Student: The target is a DUF4783 domain-containing protein: MKFLFTLFFIFPLFLKSDFPYEKIKQAFELNDSKKIALMCKDKVLINIMGKENVYSQSQANLVLKDFFKRKPGSSFKFFFKGQDTVKKTKQLPDGSFAIGNYKSKNSEFRVTIHLKKMSNEFKIESLIIELS

The starting nanobody is: QVQLVESGGGLVQAGGSLRLSCAASGFTLLNSDVWWYRQAPGKEREWVAAIRVALNIKWYADSVKGRFTISRDNAKNTVYLQMNSLKPEDTAVYYCNVKEFLKGPDYNMYWGQGTQVTVSA

Backbone model:
Amino acid sequence: MKFLFTLFFIFPLFLKSDFPYEKIKQAFELNDSKKIALMCKDKVLINIMGKENVYSQSQANLVLKDFFKRKPGSSFKFFFKGQDTVKKTKQLPDGSFAIGNYKSKNSEFRVTIHLKKMSNEFKIESLIIELS
Amino acid sequence: QVQLVESGGGLVQAGGSLRLSCAASGFTLLNSDVWWYRQAPGKEREWVAAIRVALNIKWYADSVKGRFTISRDNAKNTVYLQMNSLKPEDTAVYYCNVKEFLKGPDYNMYWGQGTQVTVSA
């Protein structure tokens, strides 16, 4: 009597379609420059207070770490989210714009993030921090 | 009193060029983002290009990179979309959208009424 145990593991193929808004919000709330940098593309445009450059991930970590050292805070809230494609498309959007408000003591900053699709995830292509 | 007026649309042959304008009155574009969207018949509206006017930072959809250029003229309170190497698939009504930033997270949003672009084969 042969017992054939066929274990069918249903491995749902999940394509990561959600934009990482919550992860970005949490990273800003925790001043976690490394987590933000790891969400960047290999080359990311960063403009902080009018100073603009294209950085590697490791450079992005350093400049964001310096920003958080100078402007520590624990409050971040997105107030605008827009997709590169219009709603109700069957295809995943190519990217998203999101704009948030970061509070640091007496200063408020407008944080603008452009996300681009990279294989099965979204990466930060540009990040702008300006006094609002 | 606030107005956005798109203009510069029309009929053009494939490979041709058009320049769209988004002129604002009743407020300044300096503290704004200006976005161009387009919608072809029976299609969803799609984003084309954007500019952070104060910083002159520009973004493009992949489908138009290298062919379209967004620009500003602060003196005329106007943003332009220069469209080169036009293709039949660029046929759409083009809309400008403006997010006028206020204090902190507050903003106003305005839409123009659109301008038709038709690219013949």
């Amino acid at each position: 009597m042969k017992f054939l145990f066929t274990l069918f593991f249903i491995f749902p193929l999940f394509l990561k379609s959600d934009f990482p808004y919550e992860k970005i919000k949490q990273a800003f709330e925790l001043n976690d420059s490394k987590k933000i940098a790891l969400m960047c593309k290999d080359k990311v445009l960063i403009n902080i207070m009018g100073k603009e450059n294209v950085y590697s991930q490791s450079q992005a970590n350093l400049v964001l770490k310096d920003f958080f050292k100078r402007k520590p805070g624990s409050s971040f809230k997105f107030f605008f989210k827009g997709q590169d494609t219009v709603k109700k498309t069957k295809q995943l959007p190519d990217g998203s714009f999101a704009i948030g408000n970061y509070k640091s003591k007496n200063s408020e900053f407008r944080v603008t993030i452009h996300l681009k699709k990279m294989s099965n995830e979204f990466k930060i292509e540009s990040l702008i921090i300006e006094l609002s | 009193q606030v107005q956005l007026v798109e203009s510069g649309g029309g009929l053009v042959q494939a490979g041709g060029s058009l320049r769209l304008s988004c002129a604002a009155s009743g407020f300044t574009l300096l503290n704004s983002d200006v976005w161009w969207y387009r919608q072809a018949p029976g299609k969803e509206r799609e984003w084309v290009a954007a500019i952070r006017v104060a910083l002159n930072i520009k973004w493009y959809a992949d489908s138009v990179k290298g062919r379209f250029t967004i620009s500003r003229d602060n003196a005329k309170n106007t943003v332009y979309l220069q469209m080169n190497s036009l293709k039949p698939e660029d046929t759409a009504v083009y809309y400008c959208n403006v997010k006028e930033f206020l204090k902190g997270p507050d903003y106003n949003m305005y839409w123009g009424q659109g301008t038709q672009v038709t690219v013949s084969a």

All structures, and all verdicts on binding, are computed rather than measured.

The first trial swaps R52Y and K99L into the binder. R52 in CDR2 hydrogen-bonds to target T112 and salt-bridges E130, but sits near positive R110. K99 in CDR3 rests against target F80. What's the likely effect?

Tutor: Likely a gain in binding, so this becomes the parent sequence. Y52 hydrogen-bonds to target R110 and E130 and lies against T112 and I128, while L99 keeps the F80 contact. Relieving charge repulsion and giving a ring a greasier partner may both help.

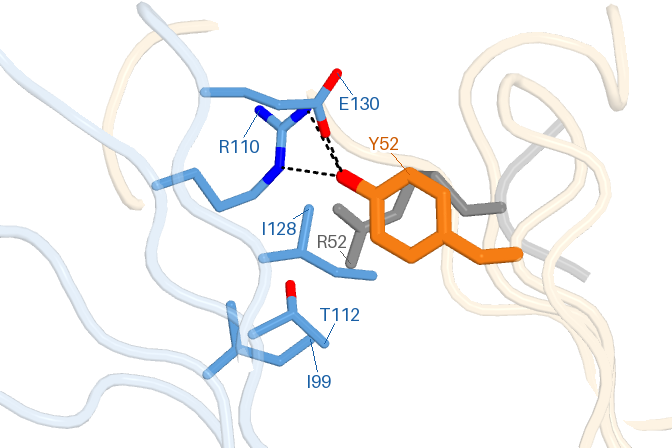
R52Y, old side chain gray and new orange, with target I99, R110, T112, I128 and E130 in blue. In every panel, a dashed line is a polar contact in that particular model; some don't hold up in repeat predictions, and the text doesn't count them.

Student: Binder N108, in CDR3, makes no lasting contact. Does N108D give better affinity than the parent sequence has?

Tutor: No, poorer predicted affinity. The aspartate finds no partner either, so contacts don't explain the loss.

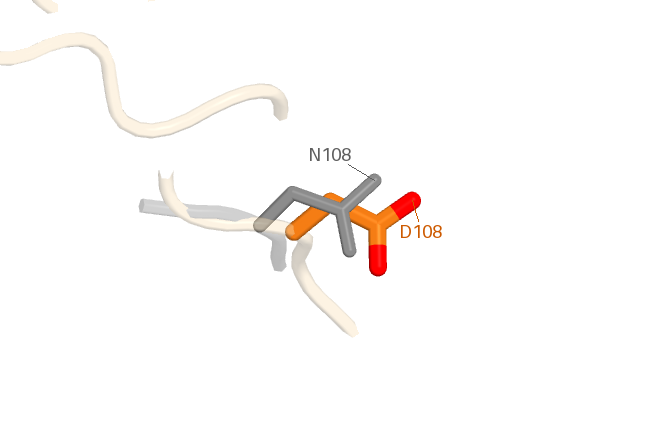
N108D, with no target residue close enough to draw.

Student: Do N56G and M109I improve recognition? N56 in CDR2 has no stable partner, and M109 in CDR3 touches target F80.

Tutor: No, predicted recognition worsens. I109 still meets F80, but binder Y52 loses its hydrogen bond to target R110. Glycine may loosen CDR2, though either swap could be responsible.

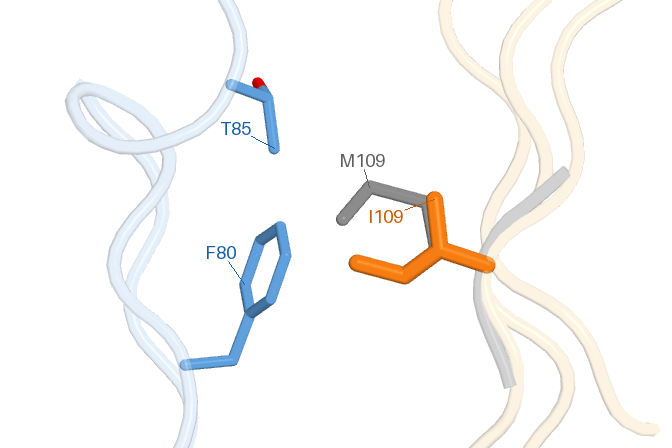
M109I beside target F80 and T85.

Student: Y107 in CDR3 lies against target F79 and F80. Would Y107R outcompete the parent sequence?

Tutor: No, it is expected to lose badly, and no reliable bound arrangement emerges. A flexible, charged side chain probably replaces a ring poorly on this aromatic patch.

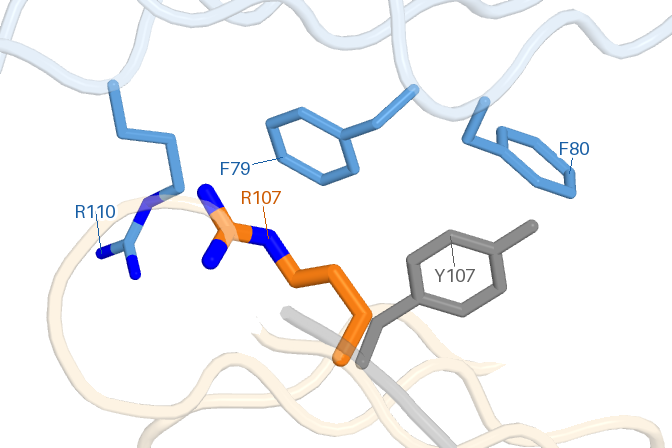
Y107R with target F79, F80 and R110.

Student: A54 in CDR2 has no consistent contact. What's the likely effect of A54R?

Tutor: A predicted gain in binding, and it joins the parent sequence. R54 forms a salt bridge with target E130, which binder L55 now touches too. Arginine's reach and positive charge seem to suit that carboxylate.

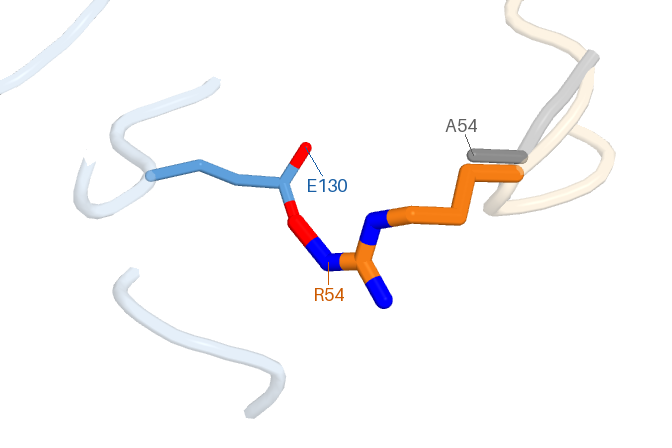
A54R beside target E130.

Student: L30 in CDR1 makes no sustained contact. Does L30S give better affinity?

Tutor: No, computed affinity is poorer. Serine doesn't engage the target either, leaving the cause unclear.

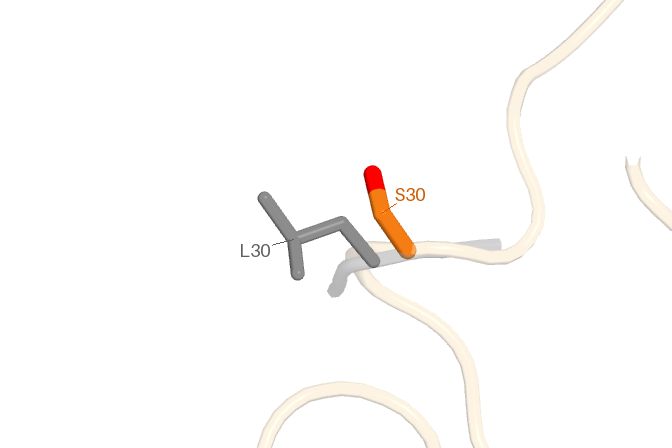
L30S, with no target residue within drawing range.

Student: Do L55F and L99F improve recognition? L55 in CDR2 touches target E130, and binder L99 touches target F80.

Tutor: No, modelled recognition worsens. F55 adds target N47, G50 and I128, and F99 adds target I99, but Y52's hydrogen bond to R110 disappears. The bulkier rings may disturb their neighbours despite touching more.

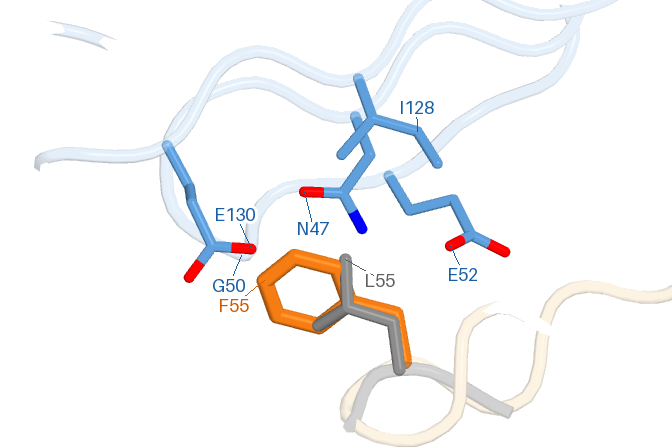
L55F among target N47, G50, E52, I128 and E130.

Student: Binder Y52 hydrogen-bonds to target R110 and E130, and binder R54 pairs with E130. Would Y52L with R54L outcompete the parent sequence?

Tutor: No, it is predicted to lose heavily. The binder shifts, L52 only grazes target T112 and I128, and L54 meets E130 without a salt bridge. Leucines cannot supply the polar bonds that probably position this loop.

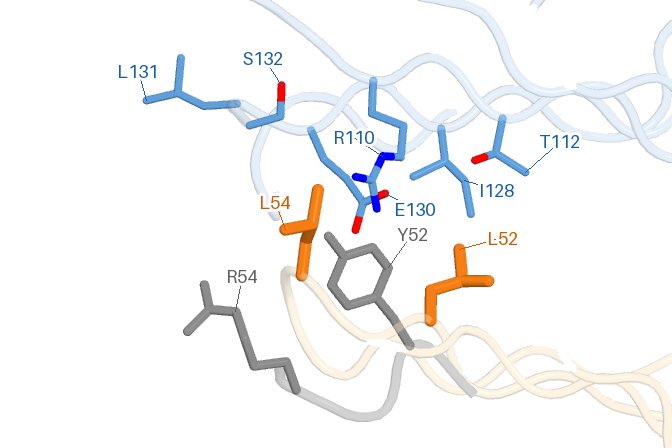
Y52L and R54L, the old binder overlaid on the new pose, with target R110, T112, I128, E130, L131 and S132.

Student: What's the likely effect of L55F with F101D? Binder L55 contacts target E130, while F101 in CDR3 leans on target I99 and R110.

Tutor: A large predicted loss in binding, with no dependable pose. L55F has appeared in a losing pair already, but aspartate beside hydrophobic I99 plausibly adds a cost, even with R110 nearby.

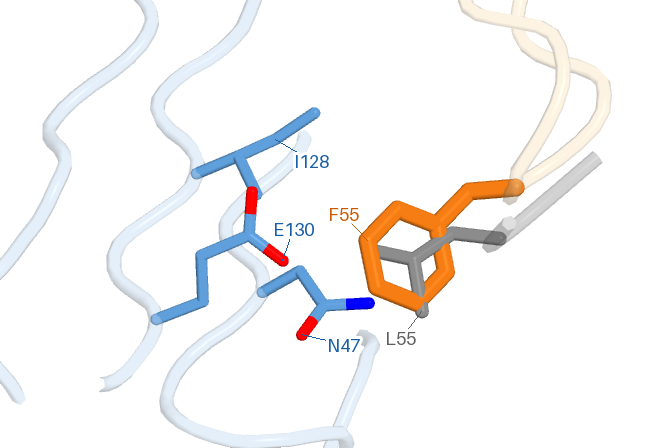
L55F with target N47, I128 and E130.

Student: Do L55I and G104E give better affinity? L55 touches target E130, and G104 in CDR3 just brushes target F79, N101, E108 and S132.

Tutor: No, far poorer predicted affinity, and the binder's placement becomes uncertain. Glutamate may crowd the space glycine leaves and repel E108, although L55I could contribute.

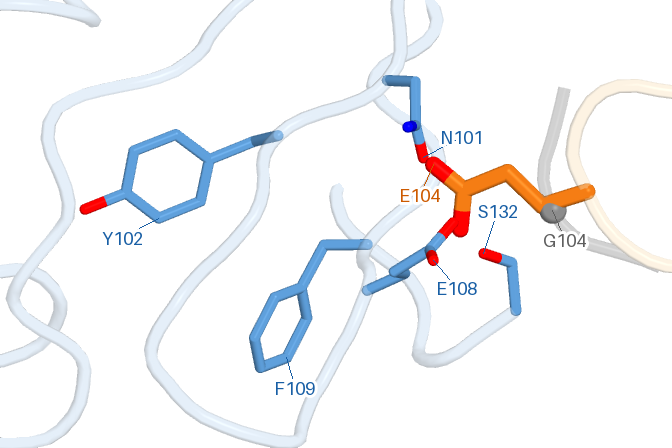
G104E overlaid on the earlier pose, with target N101, Y102, E108, F109 and S132.

Student: Binder F101 covers target I99 and R110, and Y107 covers target F79 and F80. Do F101I and Y107R improve recognition?

Tutor: No, predicted recognition worsens sharply, without a convincing complex. Y107R alone does similar damage, so this trial says little about isoleucine.

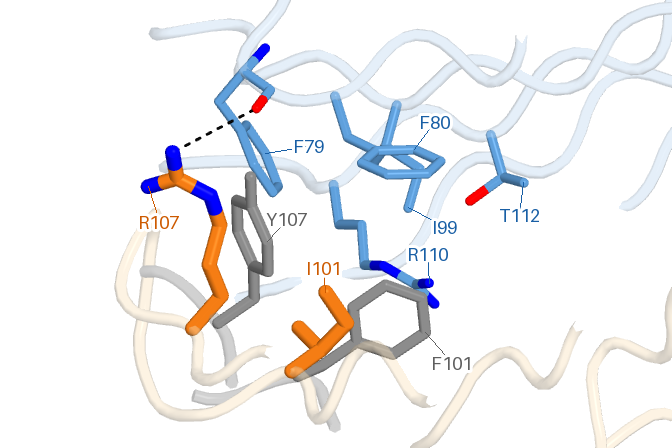
F101I and Y107R with target F79, F80, I99, R110 and T112.

Student: Would I57T with F101N outcompete the parent sequence? I57 in CDR2 sits against target L45 and I128, and F101 against target I99 and R110.

Tutor: No, it is expected to fall far behind, with no settled pose. Both swaps put smaller, polar groups against hydrophobic residues, presumably weakening the packing.

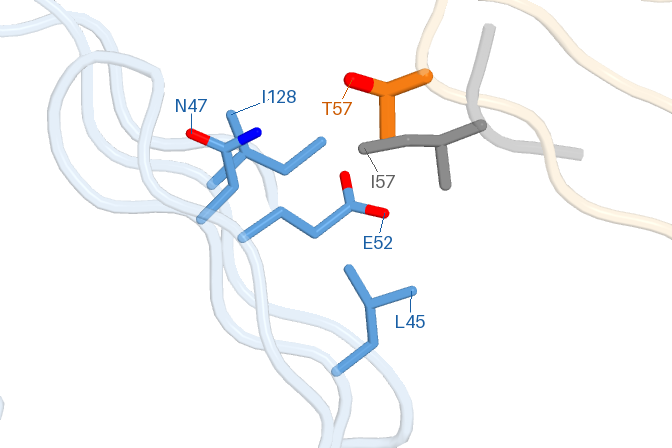
I57T with target L45, N47, E52 and I128.

Student: In CDR3, P105 contacts target F79 and N101, and M109 contacts target F80. What's the likely effect of P105Y with M109S?

Tutor: A steep loss in computed binding, leaving no trustworthy structure. Losing proline's rigidity may reshape the loop, and serine offers F80 little nonpolar surface.

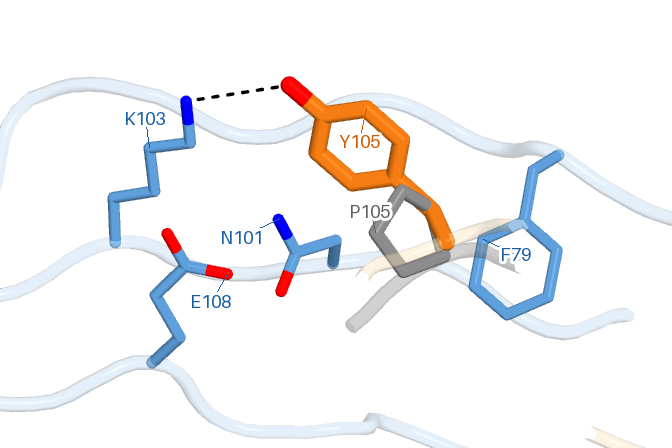
P105Y with target F79, N101, K103 and E108.

Student: Do F101W and P105T give better affinity? Again, F101 meets target I99 and R110, and P105 meets target F79 and N101.

Tutor: No, much poorer modelled affinity. Both positions keep their partners, and W101 adds target F79 and F80. However, binder W35 loses F80, and Y52 loses target T112 and I128. A larger ring or an altered loop may unseat the surrounding interface.

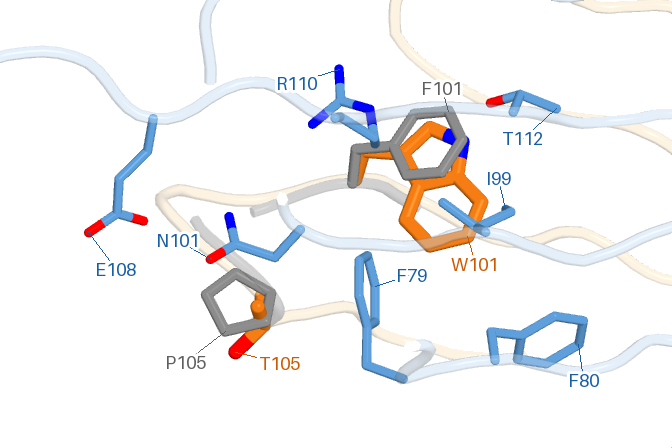
F101W and P105T with target F79, F80, I99, N101, E108, R110 and T112.

Student: Do D33I and K58T improve recognition? D33 in CDR1 skims target I99 and T112, while K58 in CDR2 has no regular partner.

Tutor: Yes, predicted recognition improves, and both swaps are kept. I33 still only skims those residues. Elsewhere, binder W47 gains contact with target H114 and a backbone hydrogen bond to D84, while binder D62 leaves the like-charged target D94. Removing a charge near I99 might help, but neither swap is tested alone.

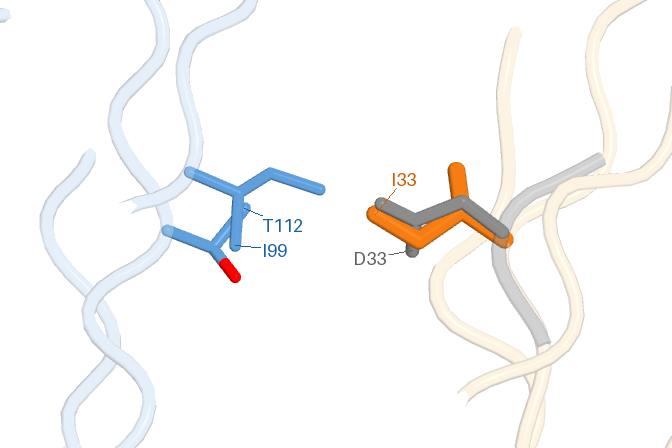
D33I beside target I99 and T112.

Student: Which design is best overall?

Tutor: The one carrying D33I, R52Y, A54R, K58T and K99L, predicted to bind far better than the start, with a confidently modelled interface: QVQLVESGGGLVQAGGSLRLSCAASGFTLLNSIVWWYRQAPGKEREWVAAIYVRLNITWYADSVKGRFTISRDNAKNTVYLQMNSLKPEDTAVYYCNVLEFLKGPDYNMYWGQGTQVTVSA

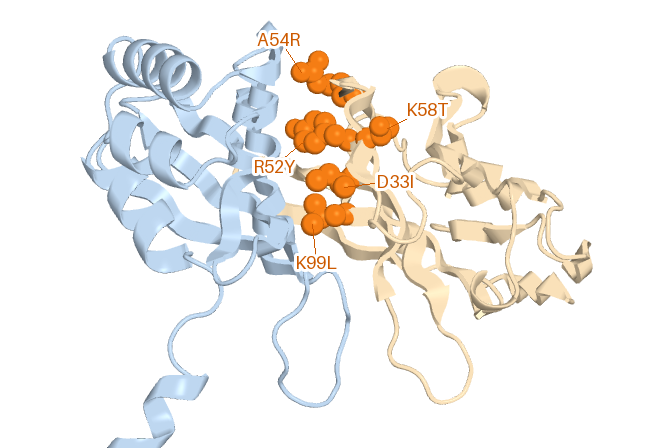
The final complex, target pale blue and binder pale orange, with side chains that differ from the start as orange spheres.

Student: What does this target want from a binder?

Tutor: The predictions favor well-fitted nonpolar side chains across its strands. Binder L99, F101, P105, Y107 and M109 cover the patch around target F79, F80 and I99. Binder W35, W47 and W59, never varied, surround target F97, and I57 meets target L45 and I128. Target E130 appears to prefer polar partners: a hydrogen-bonding tyrosine at binder position 52 and a salt-bridging arginine at 54.

The predictions argue against arginine at binder position 107, and against assuming that noncontacting positions such as 30 and 108 are free to change. Less certainly, because these swaps come in pairs, they disfavor leucines at 52 and 54, small polar residues at 57, 101 and 109, extra bulk at 55, 99 and 101, and replacing the loop's G104 or P105.